How does a helical binder grip a surface crowded with charge? The site on this target, a DUF429 domain-containing protein, mixed lysines and arginines with several acidic residues and a small hydrophobic patch. Charged groups give up water reluctantly, so a binder that covers them generally has to offer partners in return.

The target sequence: MSREVCIIGVDCATQPRKTGLARASWSGDQIRLEEARRAHPSEPVADVLCAWMSTPNPVLLCLDAPLGWPAALGQALSGHRAGEGIAEAADAMFHRHTDRVIRARLGKRPLEVGANFIARMALAAVQLLQELRARSGLAFALPQSAGPINESAAIEVYPAALRRLRGWDDRAAVHSGLVATFADPMPNLADVTDDVQDAVLCVLAGADFLRGRAVGPSTDELVLAEREGWIWSADPDPLLSSESGAPRRAS

The starting design, a 90-residue minibinder: MNMEKLAQIFDDFALSQILIVYEFAVSVADALDDLARAGTGDALEKFLKQFGNLVERLIRQTVQNFKWLILDLIDFAKEEKEAERKRRGL

In silico complex, binder last:
Amino acid sequence: MSREVCIIGVDCATQPRKTGLARASWSGDQIRLEEARRAHPSEPVADVLCAWMSTPNPVLLCLDAPLGWPAALGQALSGHRAGEGIAEAADAMFHRHTDRVIRARLGKRPLEVGANFIARMALAAVQLLQELRARSGLAFALPQSAGPINESAAIEVYPAALRRLRGWDDRAAVHSGLVATFADPMPNLADVTDDVQDAVLCVLAGADFLRGRAVGPSTDELVLAEREGWIWSADPDPLLSSESGAPRRAS
Amino acid sequence: MNMEKLAQIFDDFALSQILIVYEFAVSVADALDDLARAGTGDALEKFLKQFGNLVERLIRQTVQNFKWLILDLIDFAKEEKEAERKRRGL
Repeated sequence: MSREVCIIGVDCATQPRKTGLARASWSGDQIRLEEARRAHPSEPVADVLCAWMSTPNPVLLCLDAPLGWPAALGQALSGHRAGEGIAEAADAMFHRHTDRVIRARLGKRPLEVGANFIARMALAAVQLLQELRARSGLAFALPQSAGPINESAAIEVYPAALRRLRGWDDRAAVHSGLVATFADPMPNLADVTDDVQDAVLCVLAGADFLRGRAVGPSTDELVLAEREGWIWSADPDPLLSSESGAPRRAS
Repeated sequence: MNMEKLAQIFDDFALSQILIVYEFAVSVADALDDLARAGTGDALEKFLKQFGNLVERLIRQTVQNFKWLILDLIDFAKEEKEAERKRRGL
């Protein structure tokens, strides 16, 4: 019997007003969405999340933001002095390997993780994660493989990749897919902002992870994924997901 | 008047708007890749539907970003009114 898990989805932003938040319970392959909303402007996101994490169940925190930078960027810039040349190609400086993997598998380009706008969101996300660790006493380790968890963990997810994977091409398709996925009762999602909808999609990506359907880094990719982060997304071809027998065990 | 905070409100709006447009541009590139790979007779119709959905998302997110700017400015105005009252000893 699978242990109950609290799945939290965060559509990361630098301001609470723009941050979508969703909380769900996962129990034996059933998922129930309990709350989906934005943070209030006067309400630090960490305060909401810490309150939600006050549960005896493991928490899977699913973040829609890069959790790392391209390894080549850090290496090239360490000790770099103004005007010195850099031999690295732009693709290696501004895209992580997982960004290229997602593009190859799903045809969806993640945004560049550079020094500018996406990097600000990445910084906010890792600072939030560190604050949550400090306040909770939980490690929120980043897993190396998909499947059930016994300890709280954090993963990076990508709602736009999930929409493409599911063929949910507009808001109506997304809404219908969400209604079909979550057990009753559920919050009314008909008029939520895109940020809230994306936070709910983060929860769904977390469920794919817990089912073992999310594709993890191969052995050759593990070191780079630990440095740069890894986007957890299901494979369009389920036969390539490795656990072809696992769903029959109801884990 | 706290001009640093006012400038930060517009900086945050500009950052959000740039990200909205960047995601749109990348998504159009994805849709064009799909069109280039397609060998079916409905490839153009599918692309046009995808493009329409992307434009609709761009517009919706831009409108929402302006609404947040207005709310931030309203909150700023309330904070300035309170700060003025304190300076006058009221």

All structures and binding effects described here were predicted by computation, and none was measured in a laboratory. Each design was made by editing the incumbent, the best binder up to that point.

## Design 1: Leu15Phe

Introduced into the starting design, Leu15Phe produced no net change in predicted binding. Leu15, on the binder's first helix, rested against target Phe117 and Arg120. The larger ring also reached target Met121, and binder Asp11 gained a salt bridge to Arg120. Extra contact brought no evident benefit, and leucine stayed.

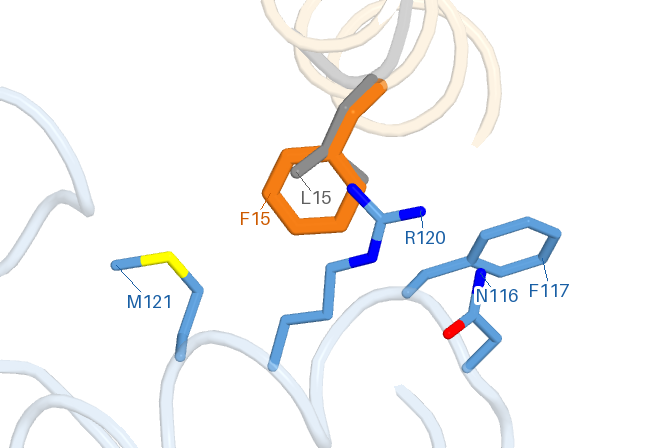
Leu15Phe, with the old side chain in gray, the new one in orange, and target Asn116, Phe117, Arg120 and Met121 in blue. Here and below, any dashes link polar atoms that lie close in one sampled model; some don't hold up in repeat predictions, and the text doesn't count them.

## Design 2: Asp30Ser + Arg60Lys

Asp30Ser + Arg60Lys, when placed in the incumbent, seemed highly unfavorable to predicted binding. On the first helix, Asp30 had formed salt bridges with target Lys108 and Arg109 and a hydrogen bond to the latter's backbone. On the second, Arg60 had paired with target Asp194. The edited binder could not be placed reliably and was dropped. Losing the carboxylate was a plausible cause, but the two edits were not separated.

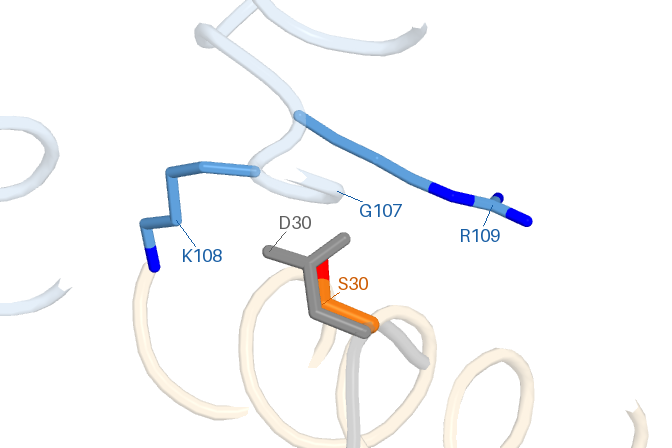
Asp30Ser beside target Gly107, Lys108 and Arg109.

## Design 3: Ile18Tyr

I'd call Ile18Tyr neutral for predicted binding. Either side chain lay against target Phe117 from the first helix. Binder Tyr22 and Glu23 picked up contacts with target Ile118 and Tyr158, respectively, while binder Arg57 lost its salt bridge to target Asp198. These shifts may have cancelled, and the incumbent stood.

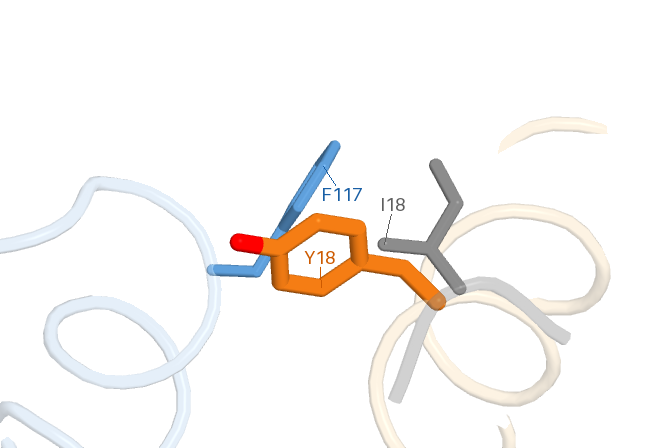
Ile18Tyr next to target Phe117.

## Design 4: Leu19Met

Relative to the incumbent, Leu19Met seemed to leave modelled complex formation unaffected. This first-helix leucine touched target Phe117, Ile118 and Met121, and methionine kept all but Met121. One hydrophobic side chain apparently served as well as the other, so leucine remained.

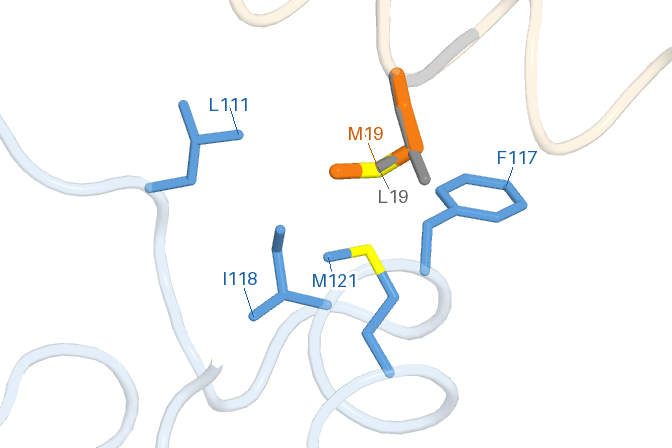
Leu19Met among target Leu111, Phe117, Ile118 and Met121.

## Design 5: Ser27Lys

Introduced into the incumbent, Ser27Lys produced a large loss in predicted binding. The small first-helix serine had hydrogen-bonded to target Lys108. With lysine there, no dependable bound structure emerged, perhaps because a long cation crowded and repelled that same target residue. Serine was retained.

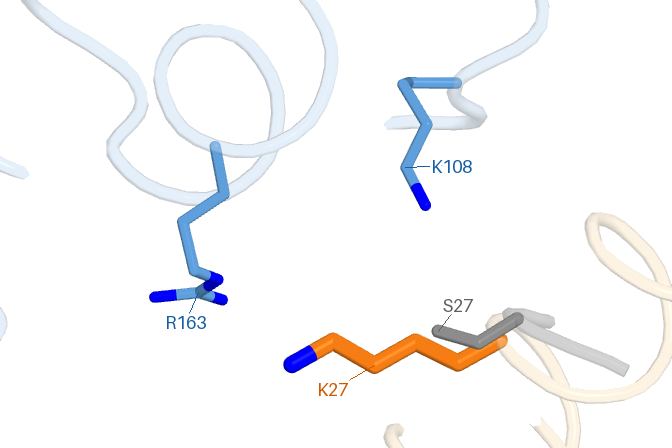
Ser27Lys with target Lys108 and Arg163.

## Design 6: Gln61Arg

Gln61Arg appeared inconsequential for computed binding. Glutamine, on the second helix, had hydrogen-bonded to target Asp194, whereas arginine only grazed it, and binder Leu19 lost touch with target Met121. A nearby opposite charge did not guarantee a salt bridge, and the edit was set aside.

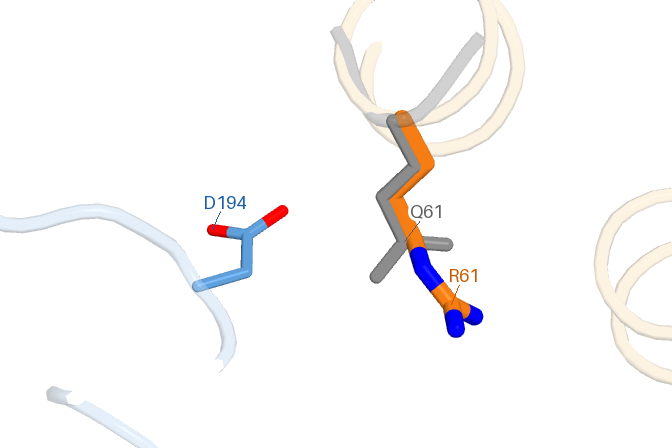
Gln61Arg near target Asp194.

## Design 7: Ser16Tyr

I'd call Ser16Tyr a winner for predicted binding. This first-helix position traded a hydrogen bond to target Lys18 for packing against it, while binder Asp12 lost its hydrogen bond to target Gln15. An aromatic ring can cover the hydrocarbon stem of a lysine, which may have been worth more than exposed hydrogen bonds. This design became the incumbent.

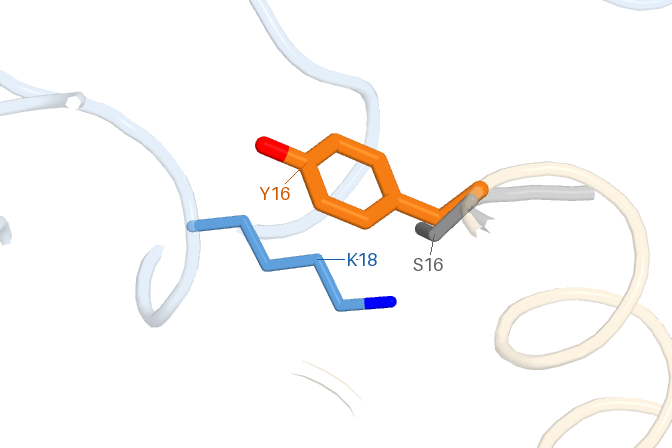
Ser16Tyr alongside target Lys18.

## Design 8: Leu15Tyr + Asn53Arg

Relative to the new incumbent, Leu15Tyr + Asn53Arg was predicted to disfavor complex formation. Tyr15 kept leucine's contacts, reached target Met121 and hydrogen-bonded to the backbone of target Phe117. On the second helix, Arg53 replaced a hydrogen bond to the backbone of target Asp169 with a salt bridge to its side chain. These apparent gains did not explain the loss, and neither edit was kept.

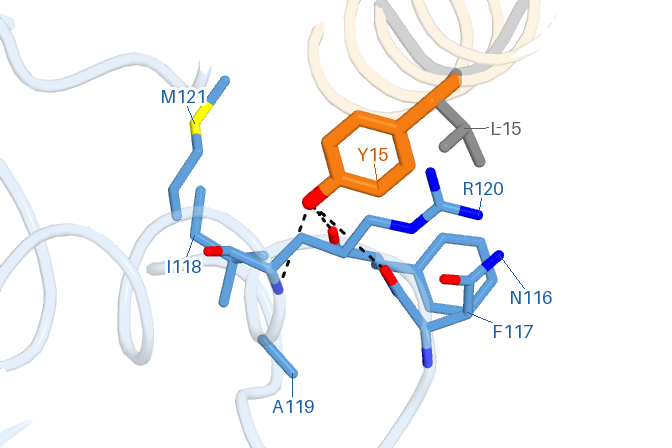
Leu15Tyr facing the target stretch from Asn116 to Met121.

## Design 9: Tyr22Leu

Tyr22Leu produced no net change in expected binding. From the first helix, tyrosine had leaned on target Leu111 and Glu112 and hydrogen-bonded to the Glu112 backbone. Leucine met target Asn116 instead, and binder Ala29 settled against target Arg109, possibly compensating. Tyrosine stayed.

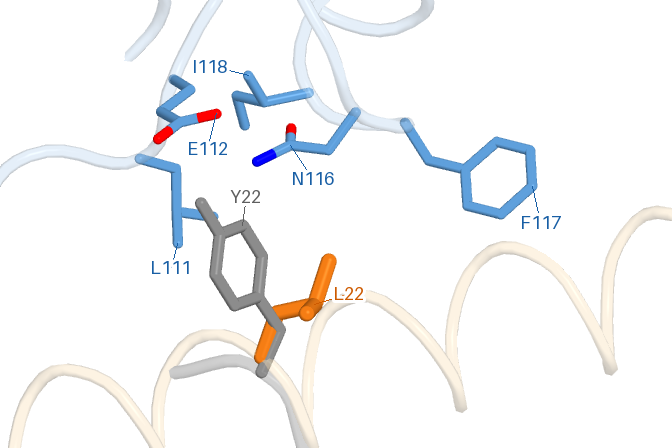
Tyr22Leu amid target Leu111, Glu112, Asn116, Phe117 and Ile118.

## Design 10: Asp30Trp

Placed in the incumbent, Asp30Trp seemed unfavorable to predicted binding. The indole lay against target Gly107 and Lys108 but forfeited aspartate's salt bridges. Binder Ala29 and Asp33 also lost their polar links to target Arg109, suggesting that aspartate had held that arginine in place for its neighbors. The edit was discarded.

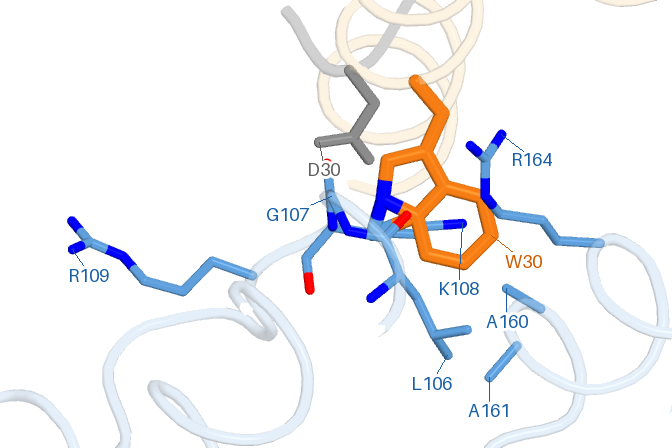
Asp30Trp with nearby target residues including Gly107, Lys108, Arg109 and Arg164.

## Design 11: Asp30Leu

I'd call Asp30Leu a heavy loser for predicted binding. Leucine roughly resembles aspartate in shape, but it offered target Lys108 and Arg109 neither charge nor hydrogen bonds. That explanation remained an inference, since the complex could not be modelled with confidence. The incumbent held.

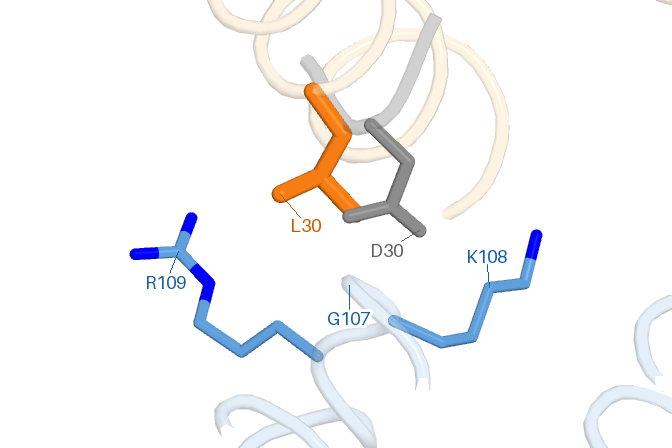
Asp30Leu by target Gly107, Lys108 and Arg109.

## Design 12: Asp30Asn

Relative to the incumbent, Asp30Asn seemed to disfavor the modelled complex. The amide only brushed the target loop from Gly107 to Arg109, and binder Ala29 and Asp33 again lost their bonds to Arg109. Because asparagine preserves size and polarity, this comparison pointed to the negative charge itself. Aspartate was kept.

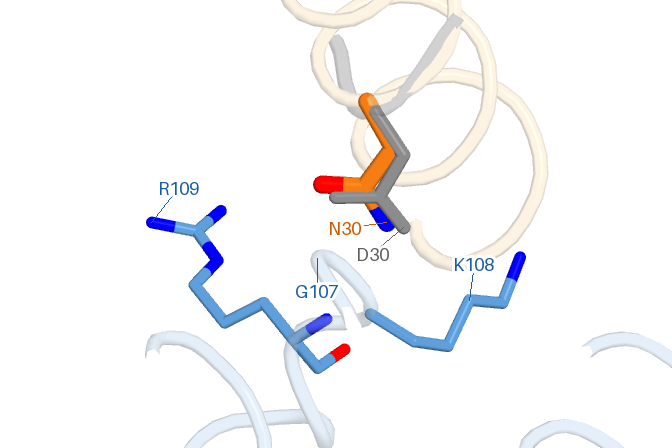
Asp30Asn opposite target Gly107, Lys108 and Arg109.

## Design 13: Leu19Lys

Introduced into the incumbent, Leu19Lys produced a large gain in predicted binding. Lysine stayed against target Phe117, gave up Ile118 and Met121, and formed no new salt bridge, so the contacts alone did not account for the gain. Its stem may have covered the ring while its polar tip stayed hydrated. The edit was carried forward.

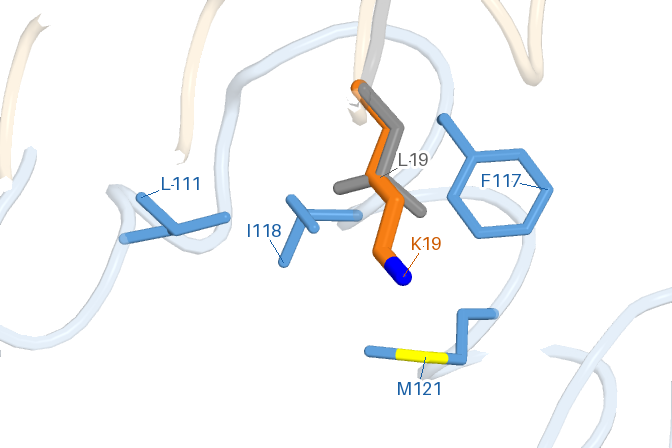
Leu19Lys with target Leu111, Phe117, Ile118 and Met121.

## Design 14: Arg37Ser + Arg60His

Arg37Ser + Arg60His appeared strongly unfavorable to computed binding. These binder arginines had sat near like charges, target Arg164 and Arg171, respectively. Ser37, on the first helix, made no lasting contact, while His60 still touched Arg171 but lacked the salt bridge to target Asp194. That loss may have outweighed any relief from repulsion, although neither edit was tested alone. Both arginines stayed.

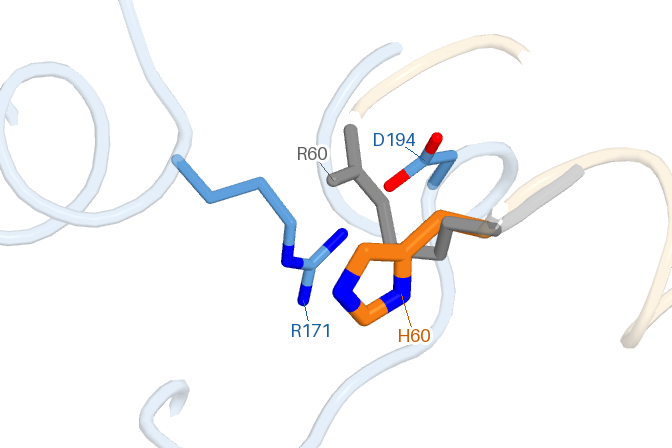
Arg60His near target Arg171 and Asp194.

## Design 15: Ile18Glu + Trp68Asp

I'd call Ile18Glu + Trp68Asp a predicted winner. Ile18 had scarcely reached target Asn116, whereas glutamate packed against it and formed a hydrogen bond. On the second helix, Trp68 had lain across target Arg17, Lys18, Arg38 and Asp195. Aspartate formed salt bridges with Lys18 and Arg38, and binder Gln64 gained contact with Arg38. Either edit could have supplied the benefit, and both entered the incumbent.

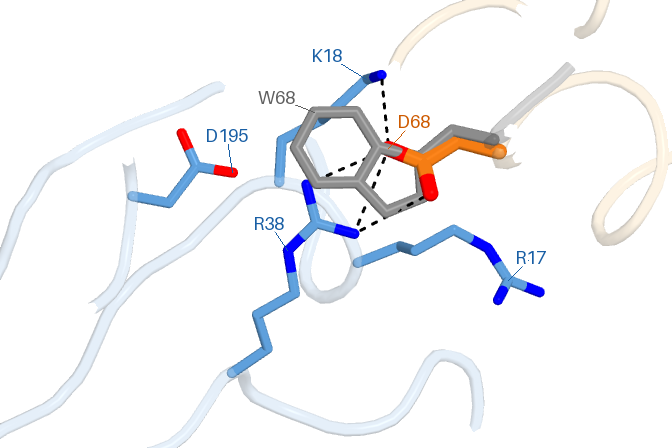
Trp68Asp among target Arg17, Lys18, Arg38 and Asp195.

## Design 16: Lys19Tyr + Ala29Gln

Relative to that incumbent, Lys19Tyr + Ala29Gln seemed to leave predicted complex formation unaffected. Tyr19 kept target Phe117 and added Leu111. Further along the first helix, Gln29 retained the backbone hydrogen bond to target Arg109 and bonded to it through the side chain too. Unless the edits offset each other, position 19 did not require a positive charge. Neither was adopted.

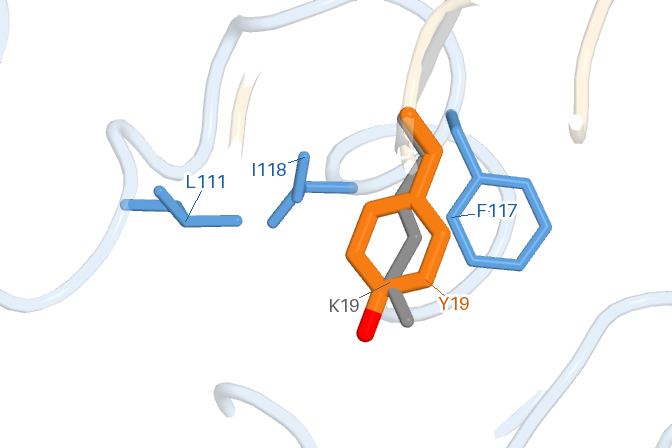
Lys19Tyr beside target Leu111, Phe117 and Ile118.

## Design 17: Glu18Arg

Introduced into the incumbent, Glu18Arg produced a loss in predicted binding. Glutamate's hydrogen bond and packing with target Asn116 dwindled to a glancing contact. This suggested that glutamate had been useful there, and it was retained.

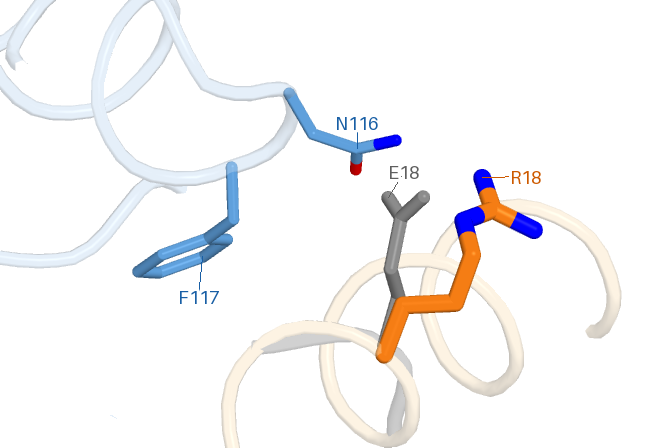
Glu18Arg next to target Asn116 and Phe117.

## What the predictions favored

The best design overall was design 15: MNMEKLAQIFDDFALYQEKIVYEFAVSVADALDDLARAGTGDALEKFLKQFGNLVERLIRQTVQNFKDLILDLIDFAKEEKEAERKRRGL

It carried Ser16Tyr + Ile18Glu + Leu19Lys + Trp68Asp. Its interface was modelled with confidence, and it ranked far above the start in predicted binding.

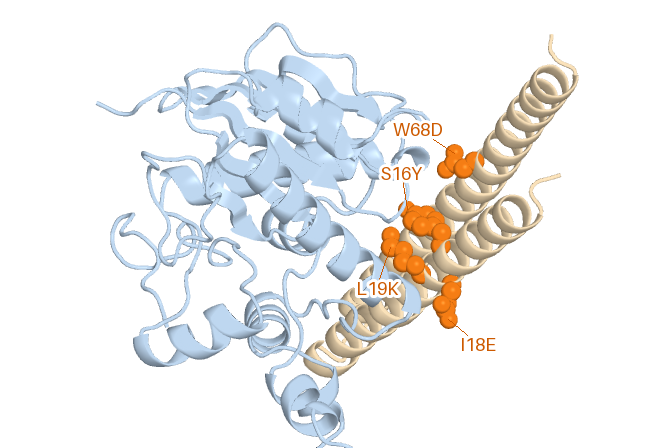
The whole final complex, with the target pale blue, the binder pale orange, and side chains that differ from the start as orange spheres.

The predictions favored acidic binder residues opposite the target's basic clusters. The clearest case was Asp30, facing target Lys108 and Arg109, with Asp33 and a small hydrogen-bonding Ser27 nearby. On the second helix, Asp68 met target Lys18 and Arg38, though it was tested only alongside Glu18, and the unedited Asp72 and Asp75 met target Arg17. Where the target turned acidic, at Asp194, binder Arg57 and Arg60 supplied the opposite charge.

Around target Phe117, the predictions favored side chains that combined packing with a polar end: tyrosine at binder position 16, lysine or perhaps tyrosine at 19, and glutamate at 18, reaching target Asn116. A larger ring at binder position 15 brought no advantage, while 22 and 61 tolerated the replacements tried. The changes to avoid were neutralizing Asp30, placing lysine at 27 or arginine at 18, combining Tyr15 with Arg53, and removing Arg37 and Arg60 together.